# Redesigning a minibinder for the MnmE G domain

The target is the TrmE-type G domain of the probable tRNA modification GTPase MnmE from Cyanidium caldarium.

Target sequence: GTKVCIIGKPNVGKSSLLNAIAKRECSIVTNFPGTTRDIVSFETMLGNTLVRLYDTAGIRQSVDEIEKIGISKTELFVDECQIVFFVLDAIQGLSSEDSVIFNKLNLMNKNFVILINKIDKKVQRKIDEIYETLKCSNRRIIEVSAIKNIGLEKLNNCILDLSS

Starting binder: SSSEARLMRLVRRLLEFLGVSSGVAAELERAVSELLGGGMSEEDFKKRVEEAAKGEDPRVVKLIFILIRIYRFLNN

Predicted structure:
Amino acid sequence: GTKVCIIGKPNVGKSSLLNAIAKRECSIVTNFPGTTRDIVSFETMLGNTLVRLYDTAGIRQSVDEIEKIGISKTELFVDECQIVFFVLDAIQGLSSEDSVIFNKLNLMNKNFVILINKIDKKVQRKIDEIYETLKCSNRRIIEVSAIKNIGLEKLNNCILDLSS
Amino acid sequence: SSSEARLMRLVRRLLEFLGVSSGVAAELERAVSELLGGGMSEEDFKKRVEEAAKGEDPRVVKLIFILIRIYRFLNN
């Protein structure tokens, strides 16, 4: 299936988003949790496309060690994935850390969509700033809330478009 | 495979960052390639990389295993 990475700065709700996606799809196949200690991935259908989503919580320490030597999380995971969900925080808006990730994704010429999470608690000025800064990127932006299950249905069409 | 090629590129970057000598780096890269190709057991791989990396940055062996672990996580 299509490998999809969820990338973003800490505390943007990556784990909540992954869980919400996994619970939402009626054809979700969950396999291989932790059999080699801390590897977890989910195979699920997003629309008509079989995707594999990665829960990186079990390897966080390993990723942290690699980042200490100058290999970013983005470089480490994004090369392996066909599609990237780049997650931003509707409360905090676009930070310098987010801009570094965004620029790297563009330099790698990756297929990515921008997910603005926590839309249920959004700060509208922060949302406007995200759109103003990123609108010229020609990237799809989807507003979601993992906790309130808002906007997640739009991911089906996004995956179909990017995987074709 | 393209995933294997990506792992090997990351291993090379790791070894360059840590200042590993070219001869040792080539030996470590061969060992990783043989492990991925099924030509070596995990136990023999560990012994081989520990021996080859003697005298190099003490983080070399640990970080190679971390890269392999992440590779397997992404390709299981």
């Amino acid at each position: 299936g299509t490998k999809v990475c969820i990338i973003g700065k800490p505390n943007v709700g990556k784990s909540s988003l992954l869980n919400a996606i996994a619970k939402r799809e009626c054809s979700i196949v969950t396999n291989f949790p932790g059999t080699t200690r801390d590897i977890v991935s989910f195979e699920t259908m997003l629309g008509n496309t079989l995707v594999r989503l990665y829960d990186t919580a079990g390897i966080r320490q390993s990723v942290d060690e690699i980042e200490k030597i100058g290999i970013s999380k983005t470089e480490l995971f994004v090369d392996e994935c066909q599609i990237v969900f780049f997650v931003l925080d509707a409360i905090q808006g676009l930070s310098s850390e987010d801009s570094v990730i965004f620029n790297k994704l563009n330099l790698m010429n990756k297929n990515f969509v921008i997910l603005i999470n926590k839309i249920d608690k959004k700060v509208q000025r922060k949302i406007d700033e995200i759109y103003e800064t990123l609108k010229c990127s020609n990237r799809r932006i989807i507003e979601v809330s993992a906790i309130k299950n808002i906007g997640l249905e739009k991911l089906n069409n996004c995956i179909l478009d990017l995987s074709s | 495979s393209s995933s294997e090629a990506r792992l090997m590129r990351l291993v090379r970057r790791l070894l360059e960052f840590l200042g590993v000598s070219s001869g040792v780096a080539a030996e470590l890269e061969r060992a990783v390639s043989e492990l991925l190709g099924g030509g070596m057991s995990e136990e023999d791989f560990k012994k081989r990389v520990e021996e080859a990396a003697k005298g190099e940055d003490p983080r070399v062996v640990k970080l190679i295993f971390i890269l392999i672990r992440i590779y397997r996580f992404l390709n299981n």

All structures and binding effects here come from computation, not from measurement.

## Step 1

The starting binder, the first reference, receives tyrosine in place of Leu14 and tryptophan in place of Leu74. Leu14, in helix 1, rests on target Ile69. Leu74, in helix 4, lies against target Tyr54, Phe77 and Glu80, and its backbone hydrogen-bonds to target Lys3 and Tyr54.

The double replacement greatly reduces predicted affinity and is dropped. The binder can no longer be placed reliably. One or both larger rings may not fit, but their effects cannot be separated.

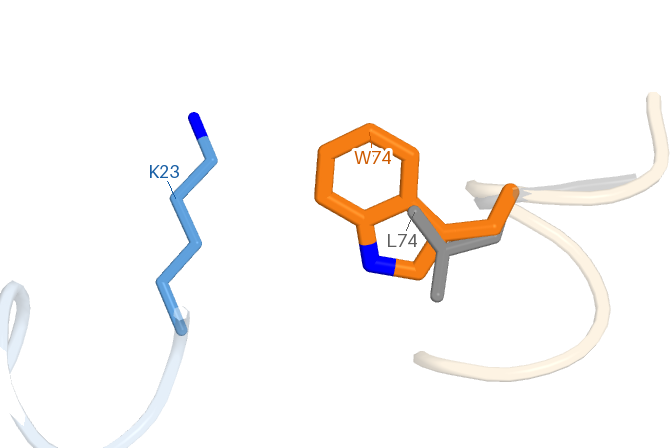
Tryptophan in place of Leu74 with target Lys23, the old binder overlaid on the new pose (old side chain gray, new orange, target residues blue). The close-ups each come from a single predicted structure, whose polar contacts are dashed; only those that persist from model to model count as bonds in the text.

## Step 2

Helix 1 takes valine in place of Ser3, which hydrogen-bonds to target Glu80.

The predicted effect is that binding gets weaker, so serine stays. No dependable pose emerges. Valine has no hydroxyl to offer the carboxylate and suits the start of a helix less well, and either could contribute.

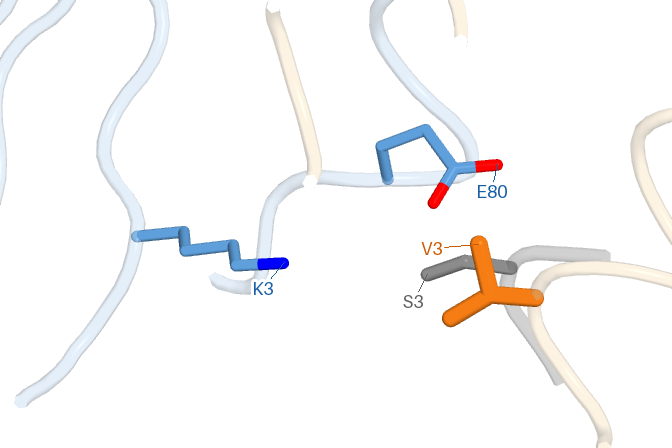
Valine in place of Ser3, with target Lys3 and Glu80.

## Step 3

This step puts glutamate in place of Ser3, the partner of target Glu80, and tryptophan in place of binder Ile66, which reaches from helix 4 to target Ser62, Glu65 and Ile66.

With both present, modelled binding falls, and neither is kept. Glu3 forms a salt bridge with target Lys3 but sits near the like charge of target Glu80. Trp66 adds target Gln61, while binder Lys62 loses its salt bridge to target Glu65. Charge repulsion or crowding by the indole could be responsible.

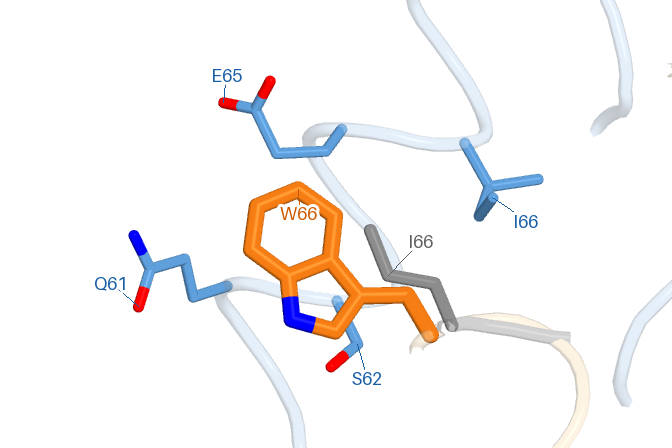
Tryptophan in place of binder Ile66, with target Gln61, Ser62, Glu65 and Ile66.

## Step 4

Helix 4 receives alanine in place of Phe73 and phenylalanine in place of Leu74. Phe73 spans target Ile39, Val40, Tyr54, Thr56 and Ile59, while Leu74 meets target Tyr54, Phe77 and Glu80.

Carrying both, the binder is greatly improved in predicted binding and becomes the reference. Ala73 touches only target Ile39. Phe74 keeps the leucine's packing partners and adds target Cys5 and Cys81, though the backbone bond to Tyr54 goes. Binder Ile70 gains target Ile59, and binder Asn75 bonds to target Glu80. Moving the ring one position along may seat the helix better, but neither replacement can be credited alone.

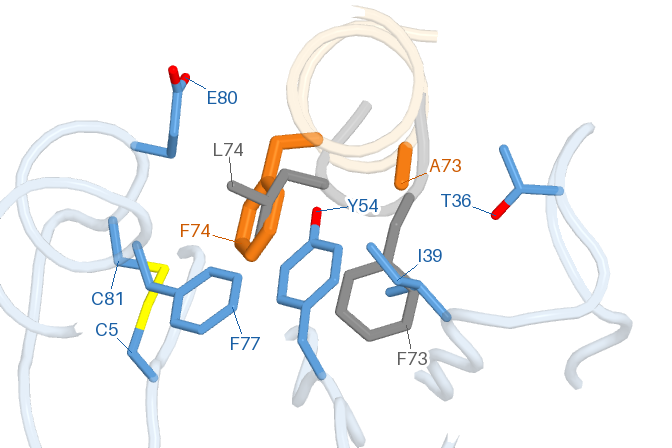
Phenylalanine in place of Leu74 and alanine in place of Phe73, with target Cys5, Ile39, Tyr54, Phe77 and Cys81.

## Step 5

The replacements are alanine in place of Phe17, which touches target Ile69 from helix 1, and glutamate in place of Arg69, a helix 4 residue now salt-bridged to target Asp38.

The pair slightly enhances computed affinity and is carried forward. Glu69 lies against target Gly34 and Thr35, hydrogen-bonding to the threonine's backbone and side chain. Ala17 still reaches target Ile69, joined by binder Leu18. The new hydrogen bonds may offset the lost salt bridge, and the ring at 17 appears dispensable.

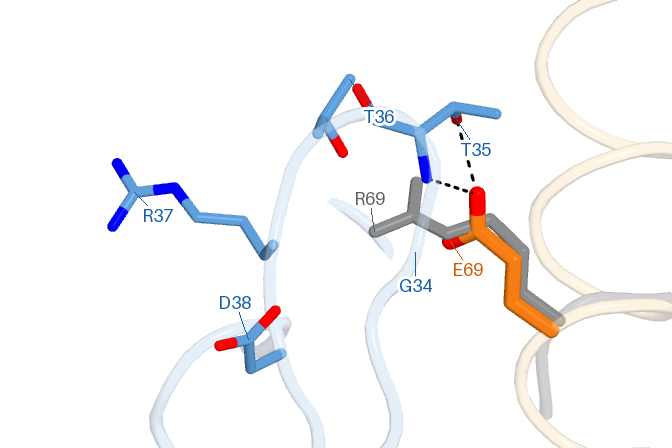
Glutamate in place of Arg69, with target Gly34, Thr35 and Asp38.

## Step 6

Helix 4 takes valine in place of Ile70 and lysine in place of Arg72. Ile70 nestles among target Ile59, Leu76 and Phe77, whereas Arg72 only grazes target Phe32.

Binding is expected to get much weaker, and the reference stands. Val70 no longer reaches target Ile59, while Lys72 remains as peripheral as the arginine. Shortening a side chain in a hydrophobic patch is the likelier cause, although this step does not isolate it.

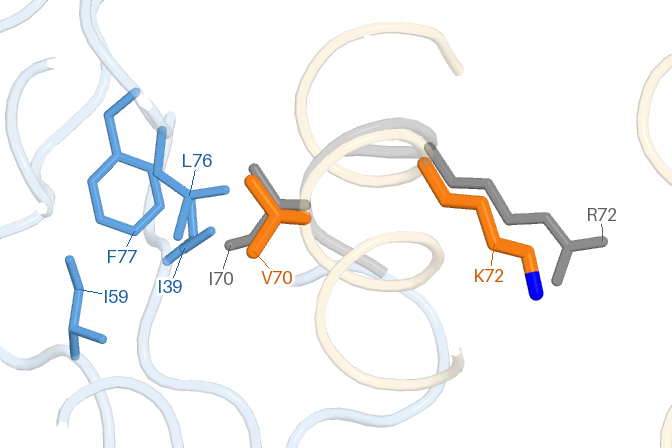
Valine in place of Ile70 and lysine in place of Arg72, with target Ile39, Ile59, Leu76 and Phe77.

## Step 7

The binder receives alanine in place of Glu34, a helix 2 residue with no lasting target contact, and histidine in place of Asn75, which hydrogen-bonds to target Glu80 from helix 4.

With these installed, predicted binding stays about level, and neither is retained. Ala34 remains outside the interface, and His75 keeps the bond to target Glu80 while leaning against it. Either hydrogen-bond donor seems adequate here.

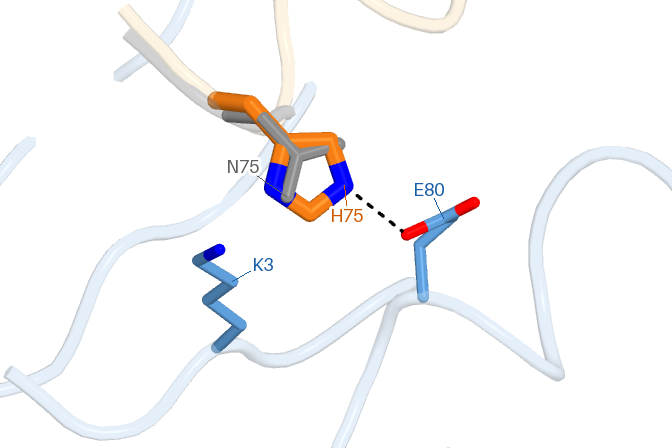
Histidine in place of Asn75, with target Lys3 and Glu80.

## Step 8

This step tries isoleucine in place of Leu14, which contacts target Ile69, and methionine in place of Ala73, now against target Phe32 and Ile39.

Relative to the reference, this binder is severely impaired in modelled binding and is set aside. Ile14 still meets target Ile69, but binder Ala17 and Leu18 lose it. Met73 trades target Phe32 for Tyr54. Renewed bulk at 73 may unseat helix 4, consistent with step 4, though the β-branched isoleucine could also disturb helix 1.

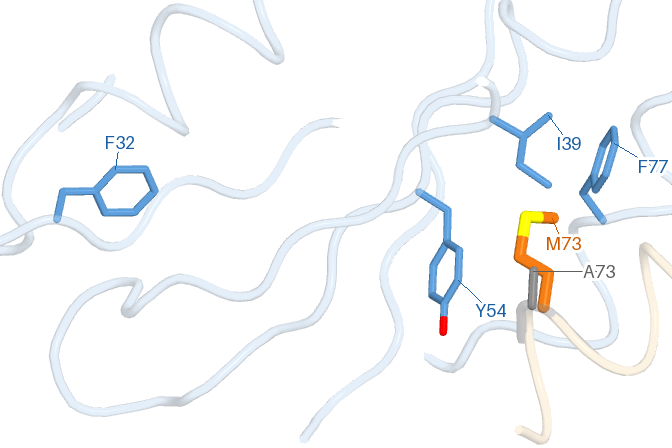
Methionine in place of Ala73, with target Phe32, Ile39, Tyr54 and Phe77.

## Step 9

Helix 4 takes glycine in place of Glu69, which touches target Gly34 and hydrogen-bonds to target Thr35.

The replacement enhances predicted affinity and enters the reference. Gly69 only skims target Thr35, Thr36 and Ile39, but binder Ile70 gains target Ile39 and binder Leu63 gains target Ile66. Glycine usually costs helix stability, yet here the space it frees may allow hydrophobic packing worth more than the glutamate's hydrogen bonds.

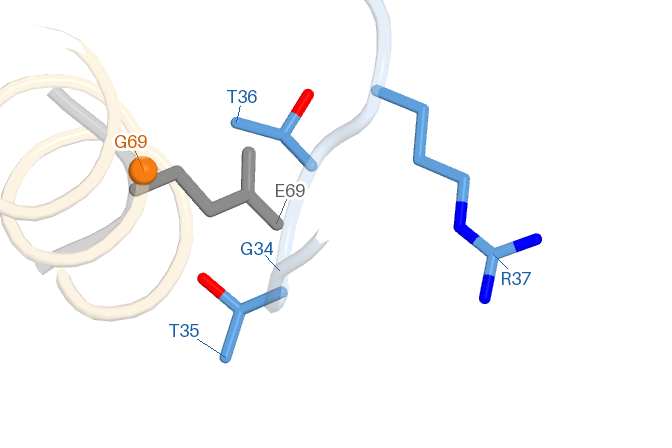
Glycine in place of Glu69, with target Gly34, Thr35, Thr36 and Arg37.

## Step 10

The replacements are arginine in place of Glu50, in helix 3, and alanine in place of Val61, in helix 4. Neither old residue consistently touches the target.

The computed effect is that binding gets neither noticeably stronger nor weaker, so the reference holds. The new side chains also stay out of the interface, which probably explains why even a charge reversal matters little.

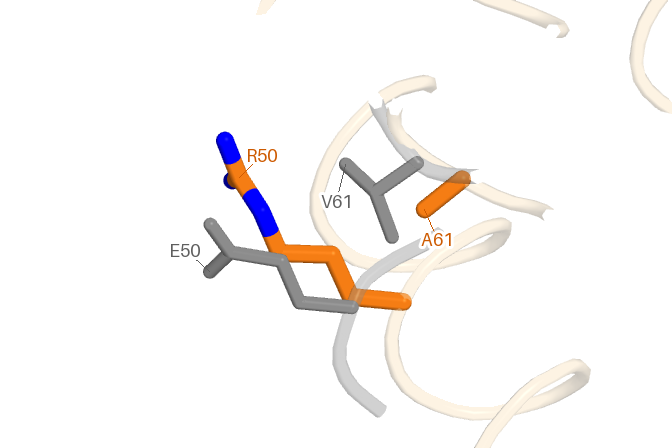
Arginine in place of Glu50 and alanine in place of Val61, with no target residue near enough to draw.

## Step 11

Helix 4 receives asparagine in place of Arg72, which brushes target Phe32, Gly34 and Thr35.

With asparagine there, modelled binding stays roughly level, and arginine is kept. Asn72 hydrogen-bonds to the backbone of target Gly34 and rests on Thr35, while binder Ile70 loses target Ile39. A hydrogen bond at the rim competes with water and may bring little net gain.

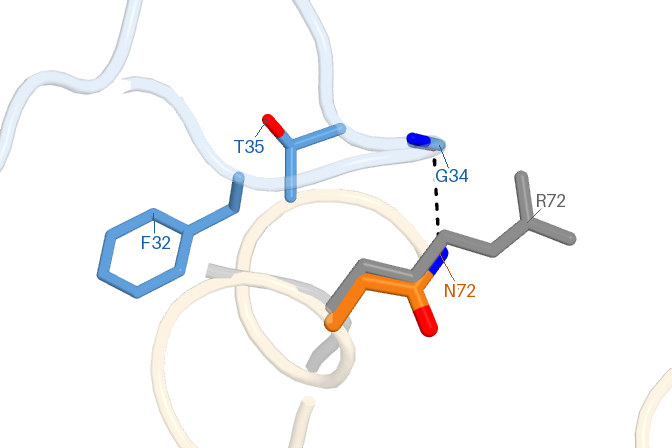
Asparagine in place of Arg72, with target Phe32, Gly34 and Thr35.

## Step 12

This step puts serine in place of Leu63, a helix 4 residue lying against target Ile66.

Carrying serine, the binder is essentially unchanged in predicted binding, and the reference keeps leucine. Ser63 makes only glancing contact with target Ile66 and Ile69. The leucine's packing may be minor, or be offset by new contacts such as binder Leu14 with target Ile71.

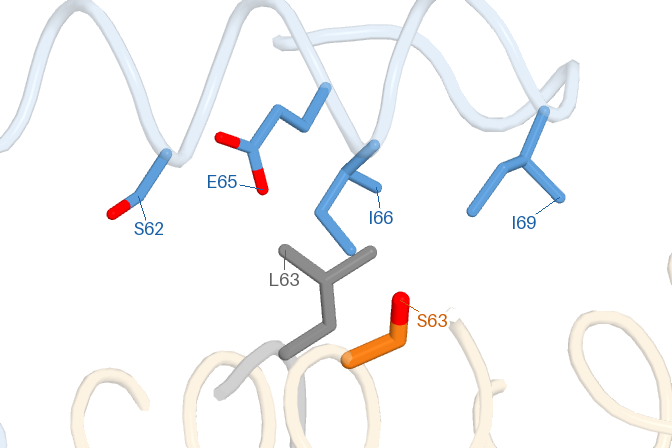
Serine in place of Leu63, with target Ser62, Glu65, Ile66 and Ile69.

## Step 13

The binder takes serine in place of Ile66, now against target Ile59 and Ser62, and tyrosine in place of Arg72, which skirts target Phe32, Gly34 and Thr35.

The pair is about neutral for computed affinity and is not adopted. Ser66 hydrogen-bonds to target Ser62. Tyr72 settles on target Phe32 as binder Asn76 loses that contact. These look like even exchanges, although opposing effects could be cancelling.

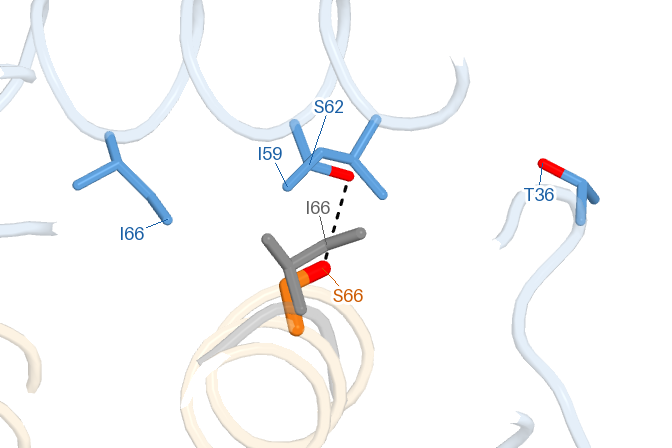
Serine in place of binder Ile66, with target Thr36, Ile59, Ser62 and Ile66.

## Step 14

Helix 4 receives proline in place of Phe74, whose ring sits among target Cys5, Tyr54, Phe77, Glu80 and Cys81 and whose backbone bonds to target Lys3.

Binding is predicted to get far weaker, so phenylalanine stays. The binder finds no well-defined position on the target. Proline removes the aromatic ring and lacks the amide hydrogen a helix uses, so it probably damages both the packing and the last turn.

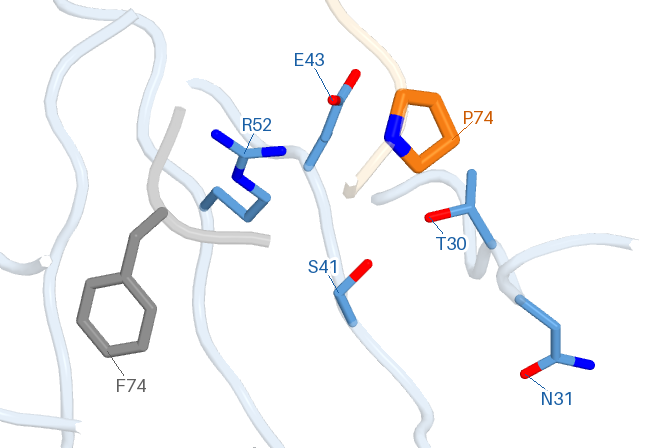
Proline in place of Phe74, the old binder overlaid on the new pose, with target Thr30, Asn31, Ser41, Glu43 and Arg52.

## Step 15

The replacement is valine in place of binder Ile66, which touches target Ile59 and Ser62.

With valine present, predicted binding rises slightly, and this design becomes the reference. Val66 keeps target Ser62 and gives up Ile59, so the contacts do not explain the gain. A mild preference for a compact nonpolar residue would fit the tryptophan and serine results, though both came with other replacements.

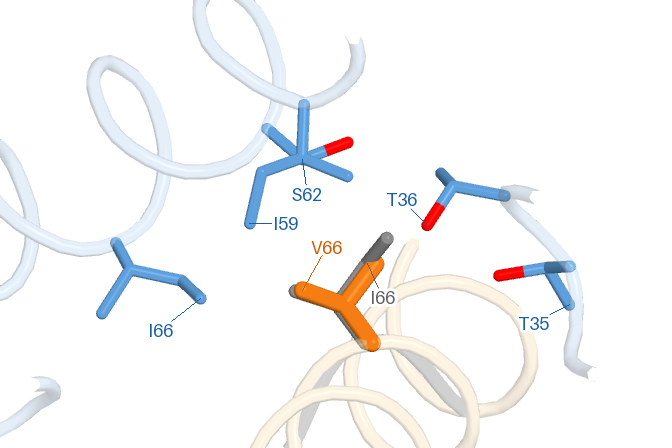
Valine in place of binder Ile66, with target Thr35, Thr36, Ile59, Ser62 and Ile66.

## Step 16

The binder's C-terminus takes phenylalanine in place of Asn76, which leans on target Phe32.

Compared with the reference, the binder is about unchanged in modelled binding, and asparagine stays. Phe76 keeps target Phe32 and adds a backbone hydrogen bond to target Arg52. Binder Asn75 switches from target Glu80 to Lys3, and binder Ile70 loses target Ile39, so gains and losses may balance.

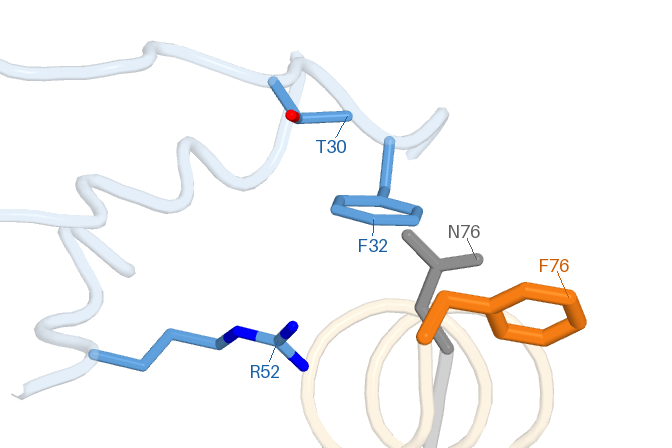
Phenylalanine in place of Asn76, with target Thr30, Phe32 and Arg52.

## The resulting design

The best design comes from step 15 and differs from the start by Ala17, Val66, Gly69, Ala73 and Phe74. It is predicted to bind far better than the starting binder, with a confidently modelled interface.

Final sequence: SSSEARLMRLVRRLLEALGVSSGVAAELERAVSELLGGGMSEEDFKKRVEEAAKGEDPRVVKLIFVLIGIYRAFNN

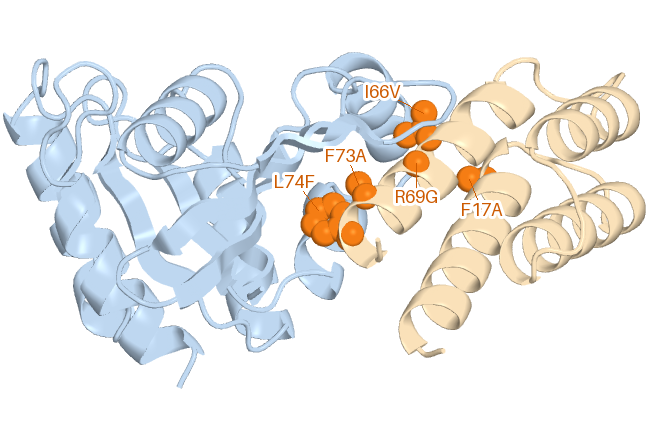
The whole final complex, target pale blue and binder pale orange, with side chains that differ from the start as orange spheres.

## What this target wants

The predictions favor a hydrophobic anchor on binder helix 4: isoleucine at 70 against target Ile39, Ile59, Leu76 and Phe77, and phenylalanine at 74 against target Tyr54, Phe77 and Cys81. Around it they favor small residues, namely glycine at 69, alanine at 73 and, mildly, valine at 66. The preferences at 70, 73 and 74 rest largely on paired replacements.

In the favored model, helix 1 supplies a polar edge. Binder Ser3 bonds to target Glu80, binder Arg6 pairs with target Asp79 and Glu80, and binder Arg13 with target Glu75. Nonpolar binder residues 14, 17 and 18 cover target Ile69. Binder positions 63, 72, 75 and 76 appear more permissive, and extra hydrogen bonds there bring no clear predicted gain.

The predictions argue against valine at binder position 3 and proline at 74. Less certainly, because each came with a second replacement, they disfavor glutamate at 3, tyrosine or isoleucine at 14, tryptophan at 66 or 74, valine at 70 and bulk at 73.